# Fitting a nanobody to a bacterial cupin

A surface built largely from β-strands poses a chemical problem: a binder has to bury nonpolar area while replacing the water around any backbone or charged group it covers. The target here was a bacterial cupin domain-containing protein, and the binder was a 122-residue nanobody.

Target sequence: MEKHNLKHLGDGIVESWKSFNISQVNSNNVRFRVMENVTASWHSHSTSDELFYVISGTVHIDTEDGTHTLSANELLIVPAKTKHRARVEGKATLLVIDKIE

Starting nanobody: QVQLQESGGGLVQAGGSLRLSCAVSGSLSSSSSMDWYRQAPGKQRELVASLFDRDGAMYADSVKGRFTITRDNAKNTVYLQMNSLKPEDTAVYYCHALDNSLRLGRRGPRYWGQGTQVTVSS

Structure prediction before any mutation:
């Protein structure tokens, strides 16, 4: 087992968008993500939910019914079949948990 | 060993289209990301498009709505469709892959192609 320091896990990352697999918990991936001045394309997952937890910065999760804005220590679970996109102005770091497929 | 080979570059008129291909030889992990970068003369290399496996695609603001990144897993190939090309898009375009595994606090290996030249004339 390996401890991870989420405050420092993104140190030295120069890319404006990167996602790293930290580990797996049961049937789920635990991923660390860095986003800087980027907007993902719209997408959805037919069979799995997706959890976004903001470690630092501000992340906007756009859906067809509106935008959910997450600050540090906030999370959102996007249910399966929900069309969404993540959007960040500035820099943000996140945990993302989703089903292993 | 993973190798990336770009193709599809060339000379095109402004307003035209090109499709770049990146053939992947070897095995990338299923958690690997695929990206396109470009470098114009005298400028730093910049990210143009990134394809996350399950989280959609991302584009630099300068290319949004004009460029599309896609992957064909059966052919082990990533594409960059470039439409409405401008002279400012002139650059060497590089395919990039990153194994997103995080082991012992270290990131997995990254791979670069050799680059393909795109020249857009006015």
């Amino acid at each position: 087992m390996e401890k991870h320091n989420l405050k420092h896990l993104g140190d030295g990352i120069v890319e404006s968008w990167k996602s790293f697999n930290i580990s797996q918990v049961n049937s789920n991936n635990v991923r660390f993500r860095v986003m800087e001045n980027v907007t993902a394309s719209w997408h959805s997952h037919s069979t799995s939910d997706e959890l976004f937890y903001v470690i630092s910065g501000t992340v906007h999760i756009d859906t067809e019914d509106g935008t959910h804005t997450l600050s540090a220590n906030e999370l959102l679970i996007v249910p399966a079949k929900t069309k969404h996109r993540a959007r960040v102005e500035g820099k943000a770091t996140l945990l993302v948990i989703d089903k292993i497929e | 060993q993973v190798q990336l080979q770009e193709s599809g570059g060339g000379l095109v008129q402004a307003g035209g289209s090109l499709r770049l291909s990146c053939a992947v030889s070897g095995s990338l992990s299923s958690s690997s990301s695929m990206d396109w970068y470009r470098q114009a003369p005298g400028k730093q290399r910049e990210l143009v498009a990134s394809l996350f496996d399950r989280d959609g695609a991302m584009y630099a603001d300068s290319v949004k709505g004009r460029f599309t990144i896609t992957r064909d897993n059966a052919k082990n190939t990533v594409y960059l469709q470039m439409n409405s090309l401008k002279p400012e898009d002139t650059a060497v375009y590089y395919c990039h892959a990153l194994d997103n595994s995080l082991r012992l606090g270290r990131r997995g290996p990254r791979y670069w192609g050799q680059g393909t030249q795109v020249t857009v004339s006015s």

Every effect described reflects a computed judgment of a modelled interface, so neither structures nor outcomes were measured. Numbering is sequential along each chain and follows no antibody scheme. Swaps always refer to the binder, and each mutant was built on and compared with the incumbent, the best design to that point.

## The three CDR loops

The starting design had no reliable placement on the target, so its residues had no assignable contacts. The first mutant combined G56D in CDR2 with G105I in CDR3. Predicted affinity was essentially unchanged. Replacing the two flexible glycines left the binding mode undefined, and the start remained the incumbent.

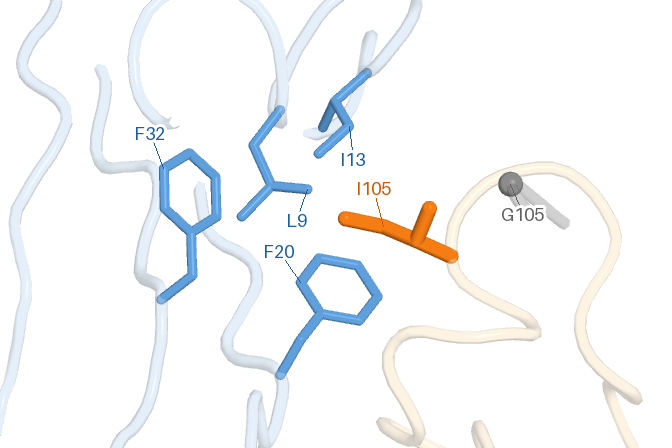
G105I near target L9, I13, F20 and F32, with the old binder overlaid on the new pose (old side chain gray, new orange, target residues blue). Each close-up shows one of several predicted models, with close polar atoms joined by dashes; the description keeps to bonds found in a majority of the models.

R54L removed a charge from CDR2, while L98P constrained the CDR3 backbone. The pair brought neither a predicted gain nor a loss. The nanobody still had no settled position, and both swaps were dropped.

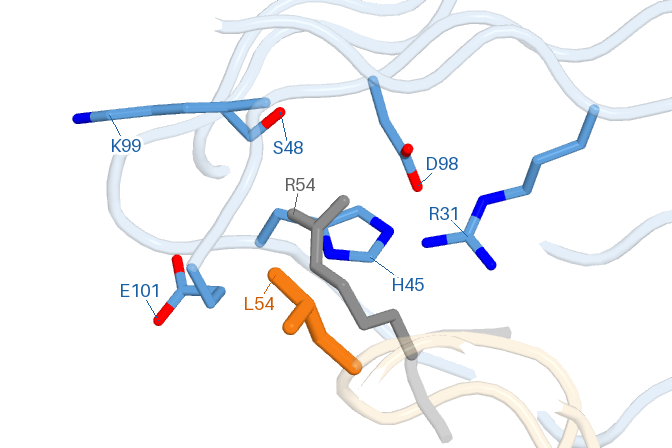
R54L with target R31, H45, D98 and E101.

S50D and M58T made CDR2 more polar. They were predicted to destabilize the complex and were discarded. With neither design convincingly docked, contacts offered no explanation.

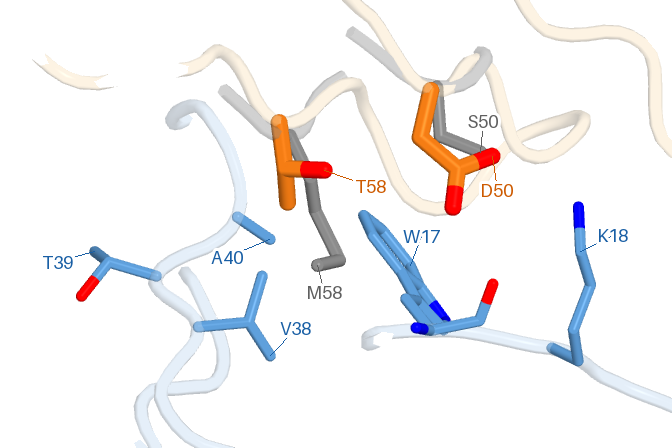
M58T and S50D with target W17, K18, V38 and A40.

S31D in CDR1 came with N100G and S101W in CDR3, again at positions without known partners. This was a predicted gain, and the mutant became the incumbent. A defined pose emerged: G100 made a backbone hydrogen bond with target N21, W101 lay across target N21 to Q24, and D31 grazed N21. Glycine may have let the loop approach the strand while tryptophan supplied a broad packing face, though no swap was isolated.

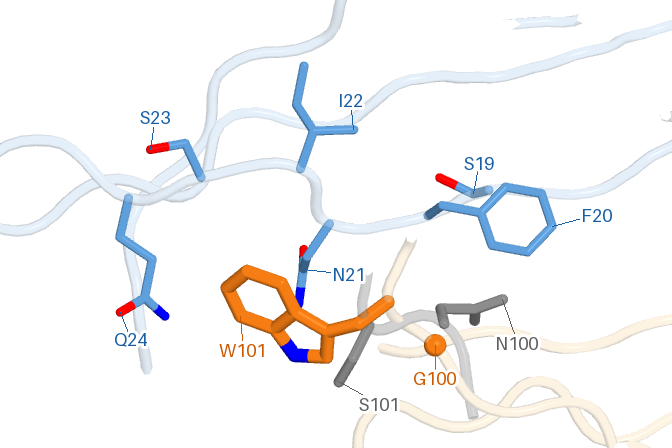
N100G and S101W beside target S19 to Q24.

M58I changed a CDR2 residue resting on target W17, M35, V38 and A40. Its companion, R107L, replaced a CDR3 arginine that packed against target F20, paired with E15 and hydrogen-bonded to the G12 backbone. Predicted affinity rose, and both were kept. I58 retained all its neighbours except M35, while L107 kept only F20. Binder Y59 and K64 gained hydrogen bonds to target T39, although binder D35 lost a salt bridge to target K18. Compact nonpolar side chains may have seated the loops better.

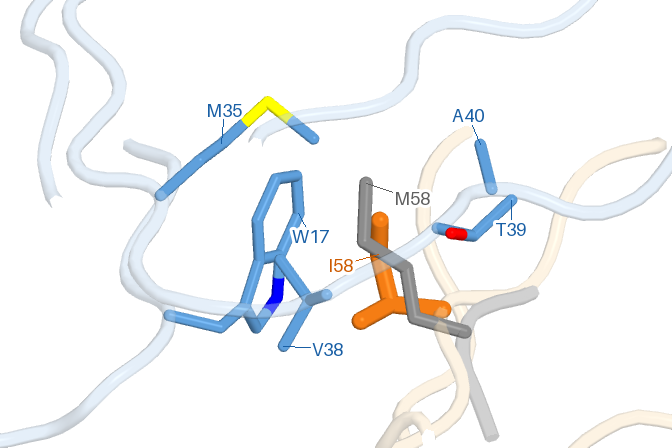
M58I among target W17, M35, V38, T39 and A40.

## The surface around target W17

F52P and G56F altered two CDR2 residues: F52 leaned on target W17 and R33, and G56 only brushed S41. The result was a predicted loss, and the mutant was set aside. P52 kept W17 and F56 reached W17, A40 and S41, but the pose shifted and binder L47 and S50 lost their hold on W17. That may have outweighed the added packing.

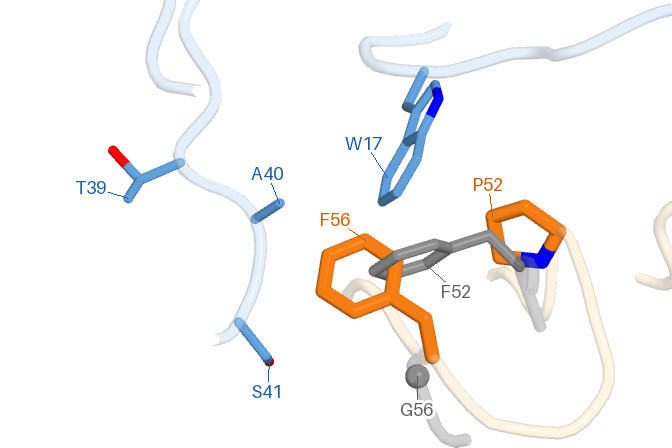
G56F and F52P near target W17, T39, A40 and S41, with the old binder overlaid on the new pose.

F52P was then made alone, removing the same ring from target W17 and R33. It was predicted to destabilize the complex and was not kept. Proline touched W17, but binder L47 and S50 again let go of it, and I58 left target A40. In this background, the loop apparently could not take proline without disturbing its neighbours.

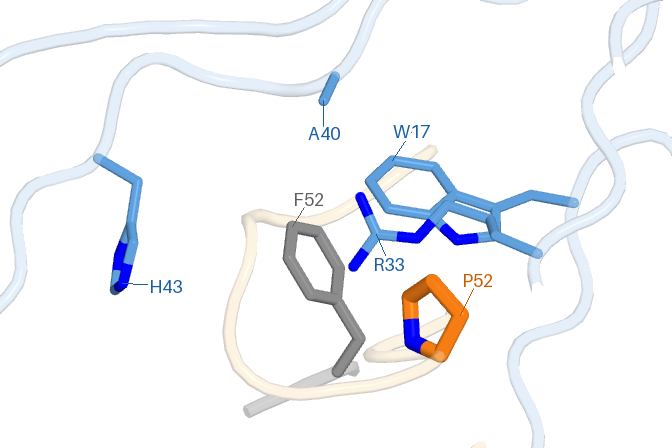
F52P with target W17, R33, A40 and H43.

G56F, at the glycine skimming target S41, was combined with L102F and R110Y in CDR3. L102 had packed on target L9, F20 and I22, and R110 had paired with E15 close to the like-charged K18. The trio was predicted to stabilize the complex and became the incumbent. F56 covered target W17, R33, A40 and H43. F102 exchanged I22 for H4 and preserved a backbone bond to N21, while Y110 found no lasting partner. Binder F52 moved from target W17 and R33 to R31. The two new phenylalanines plausibly supplied the benefit, but their shares were unresolved.

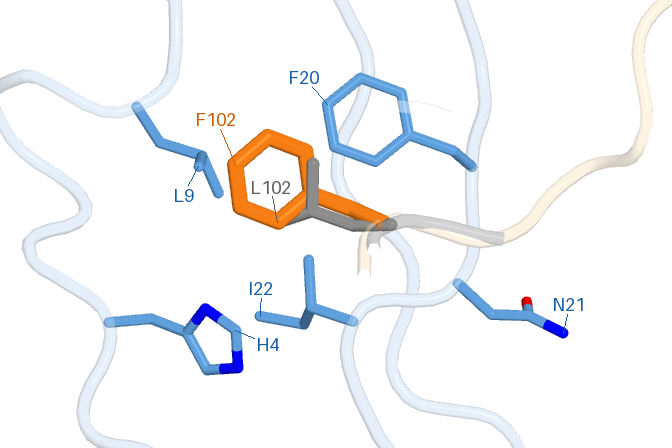
L102F with target H4, L9, F20, N21 and I22.

## The strand edges and their neighbours

A57T, H96W and F102L came together. A57 had bonded through its backbone to target S41, H96 had glanced off K18, and F102 had contacted H4, L9, F20 and N21. Predicted affinity fell sharply, and the incumbent stayed. No dependable pose survived. Leucine at 102 had supported one before, so the added bulk at 57 or 96 was the likelier cause of its disappearance.

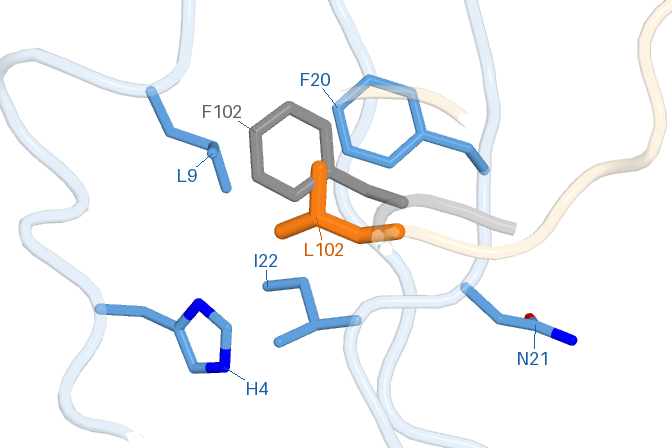
F102L with target H4, L9, F20, N21 and I22.

D31L removed a side chain hydrogen-bonded to target N21, I58Y enlarged the residue on W17, V38 and A40, and Y59R changed the one paired with the T39 backbone. A large predicted loss followed, and all were rejected. The mutant had no credible placement. Tyrosine may have overfilled the space at 58, though the other swaps could also have contributed.

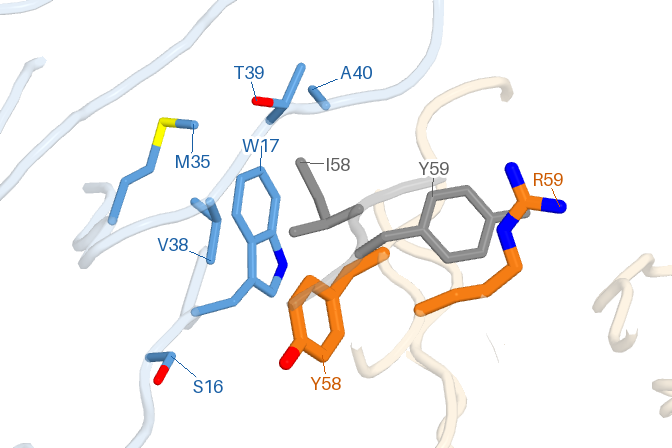
I58Y and Y59R with target W17, M35, V38, T39 and A40.

A57Y and G100F put rings on two small residues whose backbones bonded to target S41 and N21, respectively. They were predicted to destabilize the complex severely and were dropped. The docking became uncertain, perhaps because such close backbone approaches left little room for large side chains.

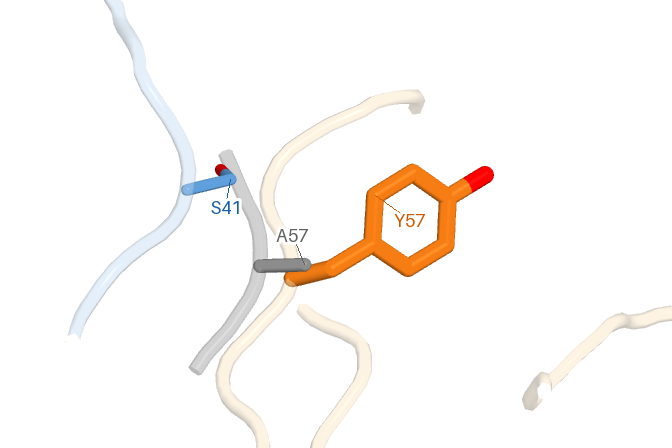
A57Y beside target S41.

L98Q replaced a leucine that scarcely reached target K18, and Y110R restored arginine where tyrosine had no regular contact. Predicted affinity rose, making this the incumbent. Q98 hydrogen-bonded to K18, and R110 recovered its salt bridge with target E15 despite lying near K18. Binder F52 also returned to target W17. Polar partners probably suited this charged patch better.

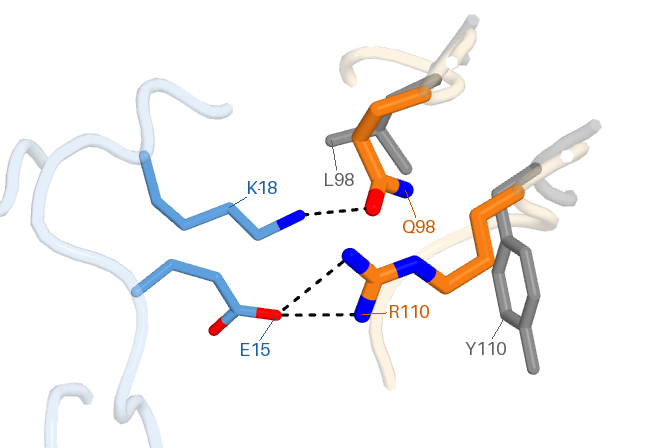
Y110R and L98Q with target E15 and K18.

F52L, I58W and W101Q changed three packing residues: F52 on target W17 and S19, I58 on W17, V38 and A40, and W101 on N21, S23 and Q24. The predicted loss was large, and the swaps were abandoned. Once more the pose was unresolved. Crowding at 58 would fit the tyrosine result, but two aromatic contacts had also been removed.

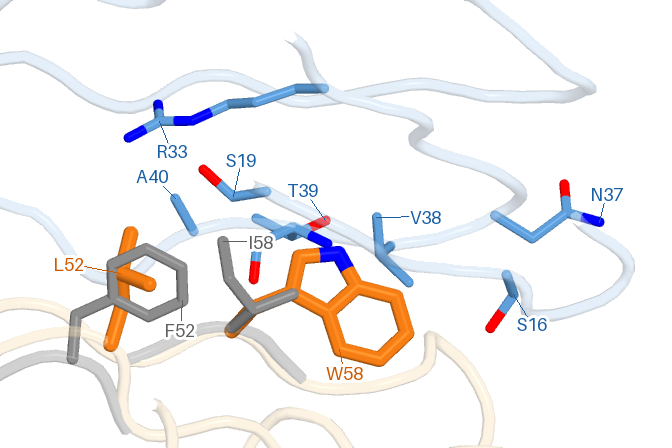
I58W and F52L near target S19, R33, V38 and A40, with the mutant overlaid on the earlier design's pose.

F52P was tried alone on this incumbent, where the phenylalanine touched target W17 and S19. It produced a large predicted gain and was carried forward. P52 kept only W17, so contacts did not explain the gain, although this time binder L47 and S50 stayed in place. Since the earlier single swap, the binder had acquired F56, Q98 and F102. Proline may have stiffened a loop shape that this combination supported; F56 alone had not been enough.

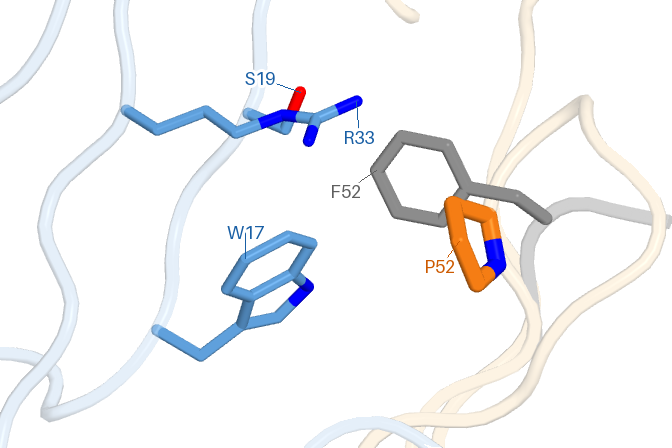
F52P with target W17, S19 and R33.

## CDR2 and the polar rim

D53E lengthened the acid paired with target R31, D55Y replaced a residue at the fringe of H43, and L104G trimmed one whose backbone bonded to E2. Predicted affinity fell, so the incumbent stood. G104 kept its bond, and Y55 packed on target H45 and E101 and hydrogen-bonded to the latter. E53 retained R31 but approached target D98, where repulsion may have offset the new contacts.

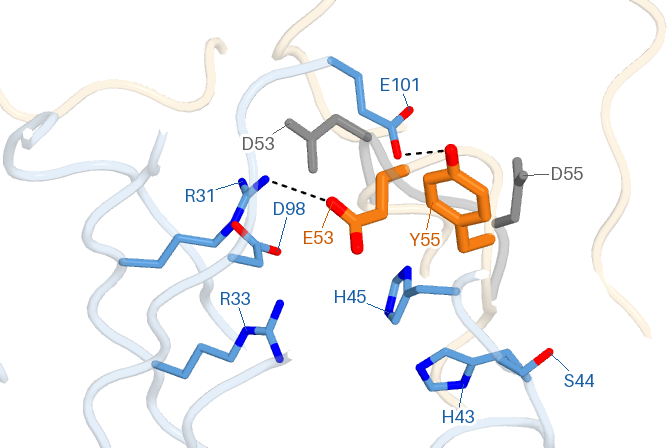
D55Y and D53E with target R31, H45, D98 and E101.

A57T alone altered the alanine whose backbone bonded to target S41. This was a predicted loss and was not retained. Threonine preserved those bonds and added another to S41, so the contacts gave no clear reason. Its branched side chain may have fitted this close approach less comfortably.

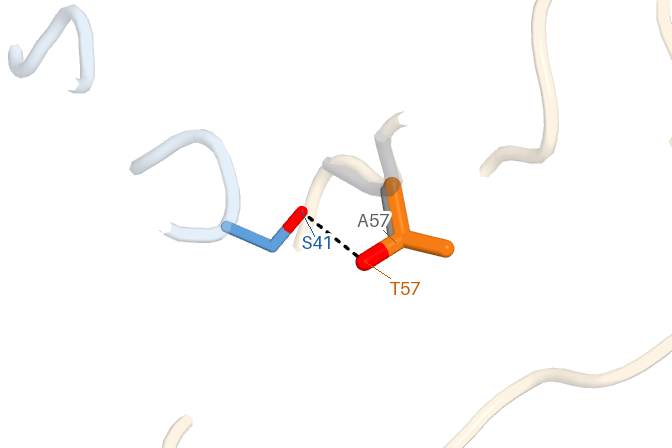
A57T beside target S41.

D55Y, F56N and A57P rewrote the stretch that grazed target H43, packed on A40 and H43, and bonded to S41. They were predicted to destabilize the complex greatly and were discarded. Y55 reached target H45 and E101, and N56 touched W17 and A40. P57, lacking a backbone NH, lost the S41 bonds, a likely source of damage. Binder L47 and S50 also left target W17, and Y37 left E15.

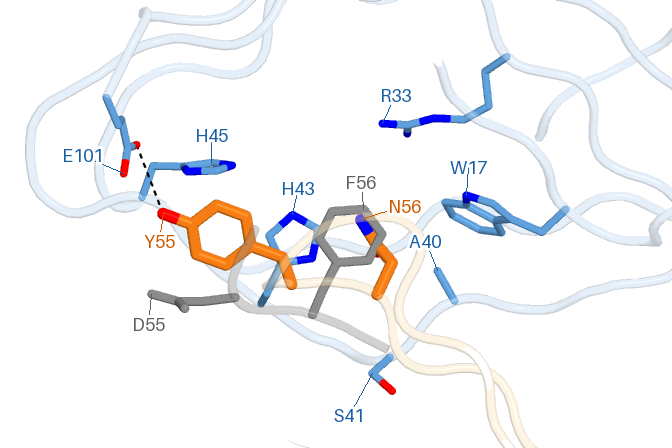
F56N and D55Y with target W17, A40, H43, H45 and E101.

F56Y added a hydroxyl to the ring on target A40 and H43. With it, Y59V changed the backbone partner of target T39, and L107V shortened the side chain on F20. Predicted affinity dropped steeply, and none was kept. Y56 gained hydrogen bonds to target E50 and H84, and V107 touched I13 and F20. However, V59 lost T39, and binder Y37, L47 and S50 again disengaged. Local additions seemingly could not repay a loosened interface.

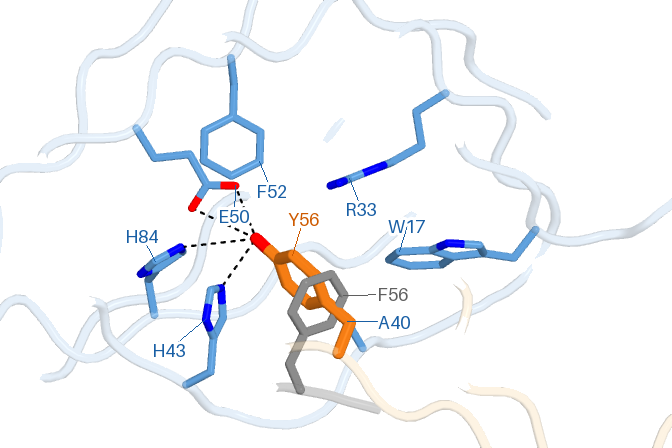
F56Y with target W17, A40, H43, E50 and H84.

D53L and R54F replaced two charged residues: D53 paired with target R31, while R54, itself near R31, paired with D98 and bonded to the K99 backbone. F56Y again modified the ring on target A40 and H43. The mutant was a predicted loss and was set aside. Y56 hydrogen-bonded to target R33 and E50, but L53 and F54 found no stable partners, and P52 left W17. Losing both salt bridges probably contributed.

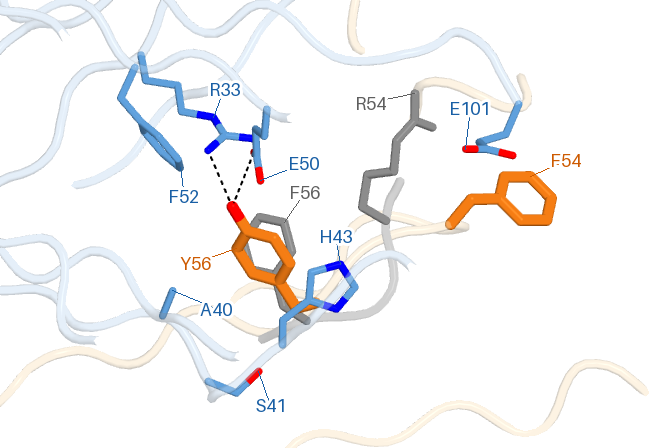
F56Y and R54F with target R33, A40, H43 and E50.

## What this target wants

The best design was the incumbent formed when F52P joined F56, Q98 and F102. It carried S31D, F52P, G56F, M58I, L98Q, N100G, S101W, L102F and R107L, and had a confidently modelled interface and a large predicted gain over the start.

Final nanobody: QVQLQESGGGLVQAGGSLRLSCAVSGSLSSDSSMDWYRQAPGKQRELVASLPDRDFAIYADSVKGRFTITRDNAKNTVYLQMNSLKPEDTAVYYCHAQDGWFRLGRLGPRYWGQGTQVTVSS

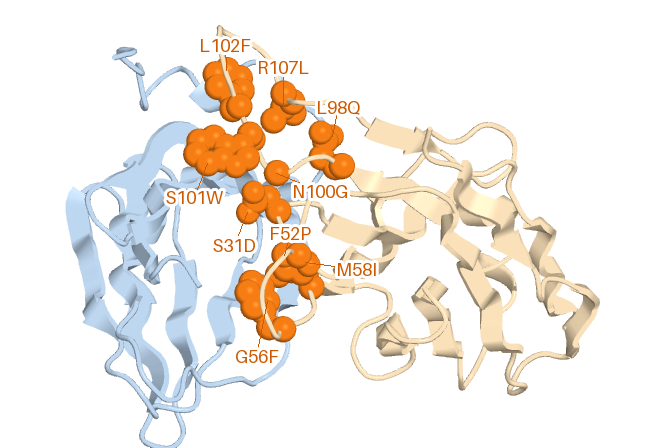
The final complex, with the target pale blue, the binder pale orange and side chains changed from the start as orange spheres.

The predictions favored a binder that held two strand edges by their backbones: A57 and Y59 against target S41 and T39, and G100 and F102 against N21. Small side chains suited 57 and 100. Between those edges, target W17 was held by binder L47, S50, P52 and a compact I58, with proline favored only once the surrounding swaps were present.

The favored packing used aromatics at 56, 101 and 102, facing target A40 and H43, N21 to Q24, and L9 and F20, respectively, with leucine at 107 also on F20. Around it, binder D53, R54, Q98 and R110 met target R31, D98, K18 and E15, while framework D61 and K64 bonded to T39.

The predictions argued against threonine, tyrosine or proline at 57, large rings at 58, and stripping the charges from 53 and 54, although most of that evidence came from combined swaps. New peripheral hydrogen bonds never rescued a mutant that had pulled L47 and S50 away from target W17.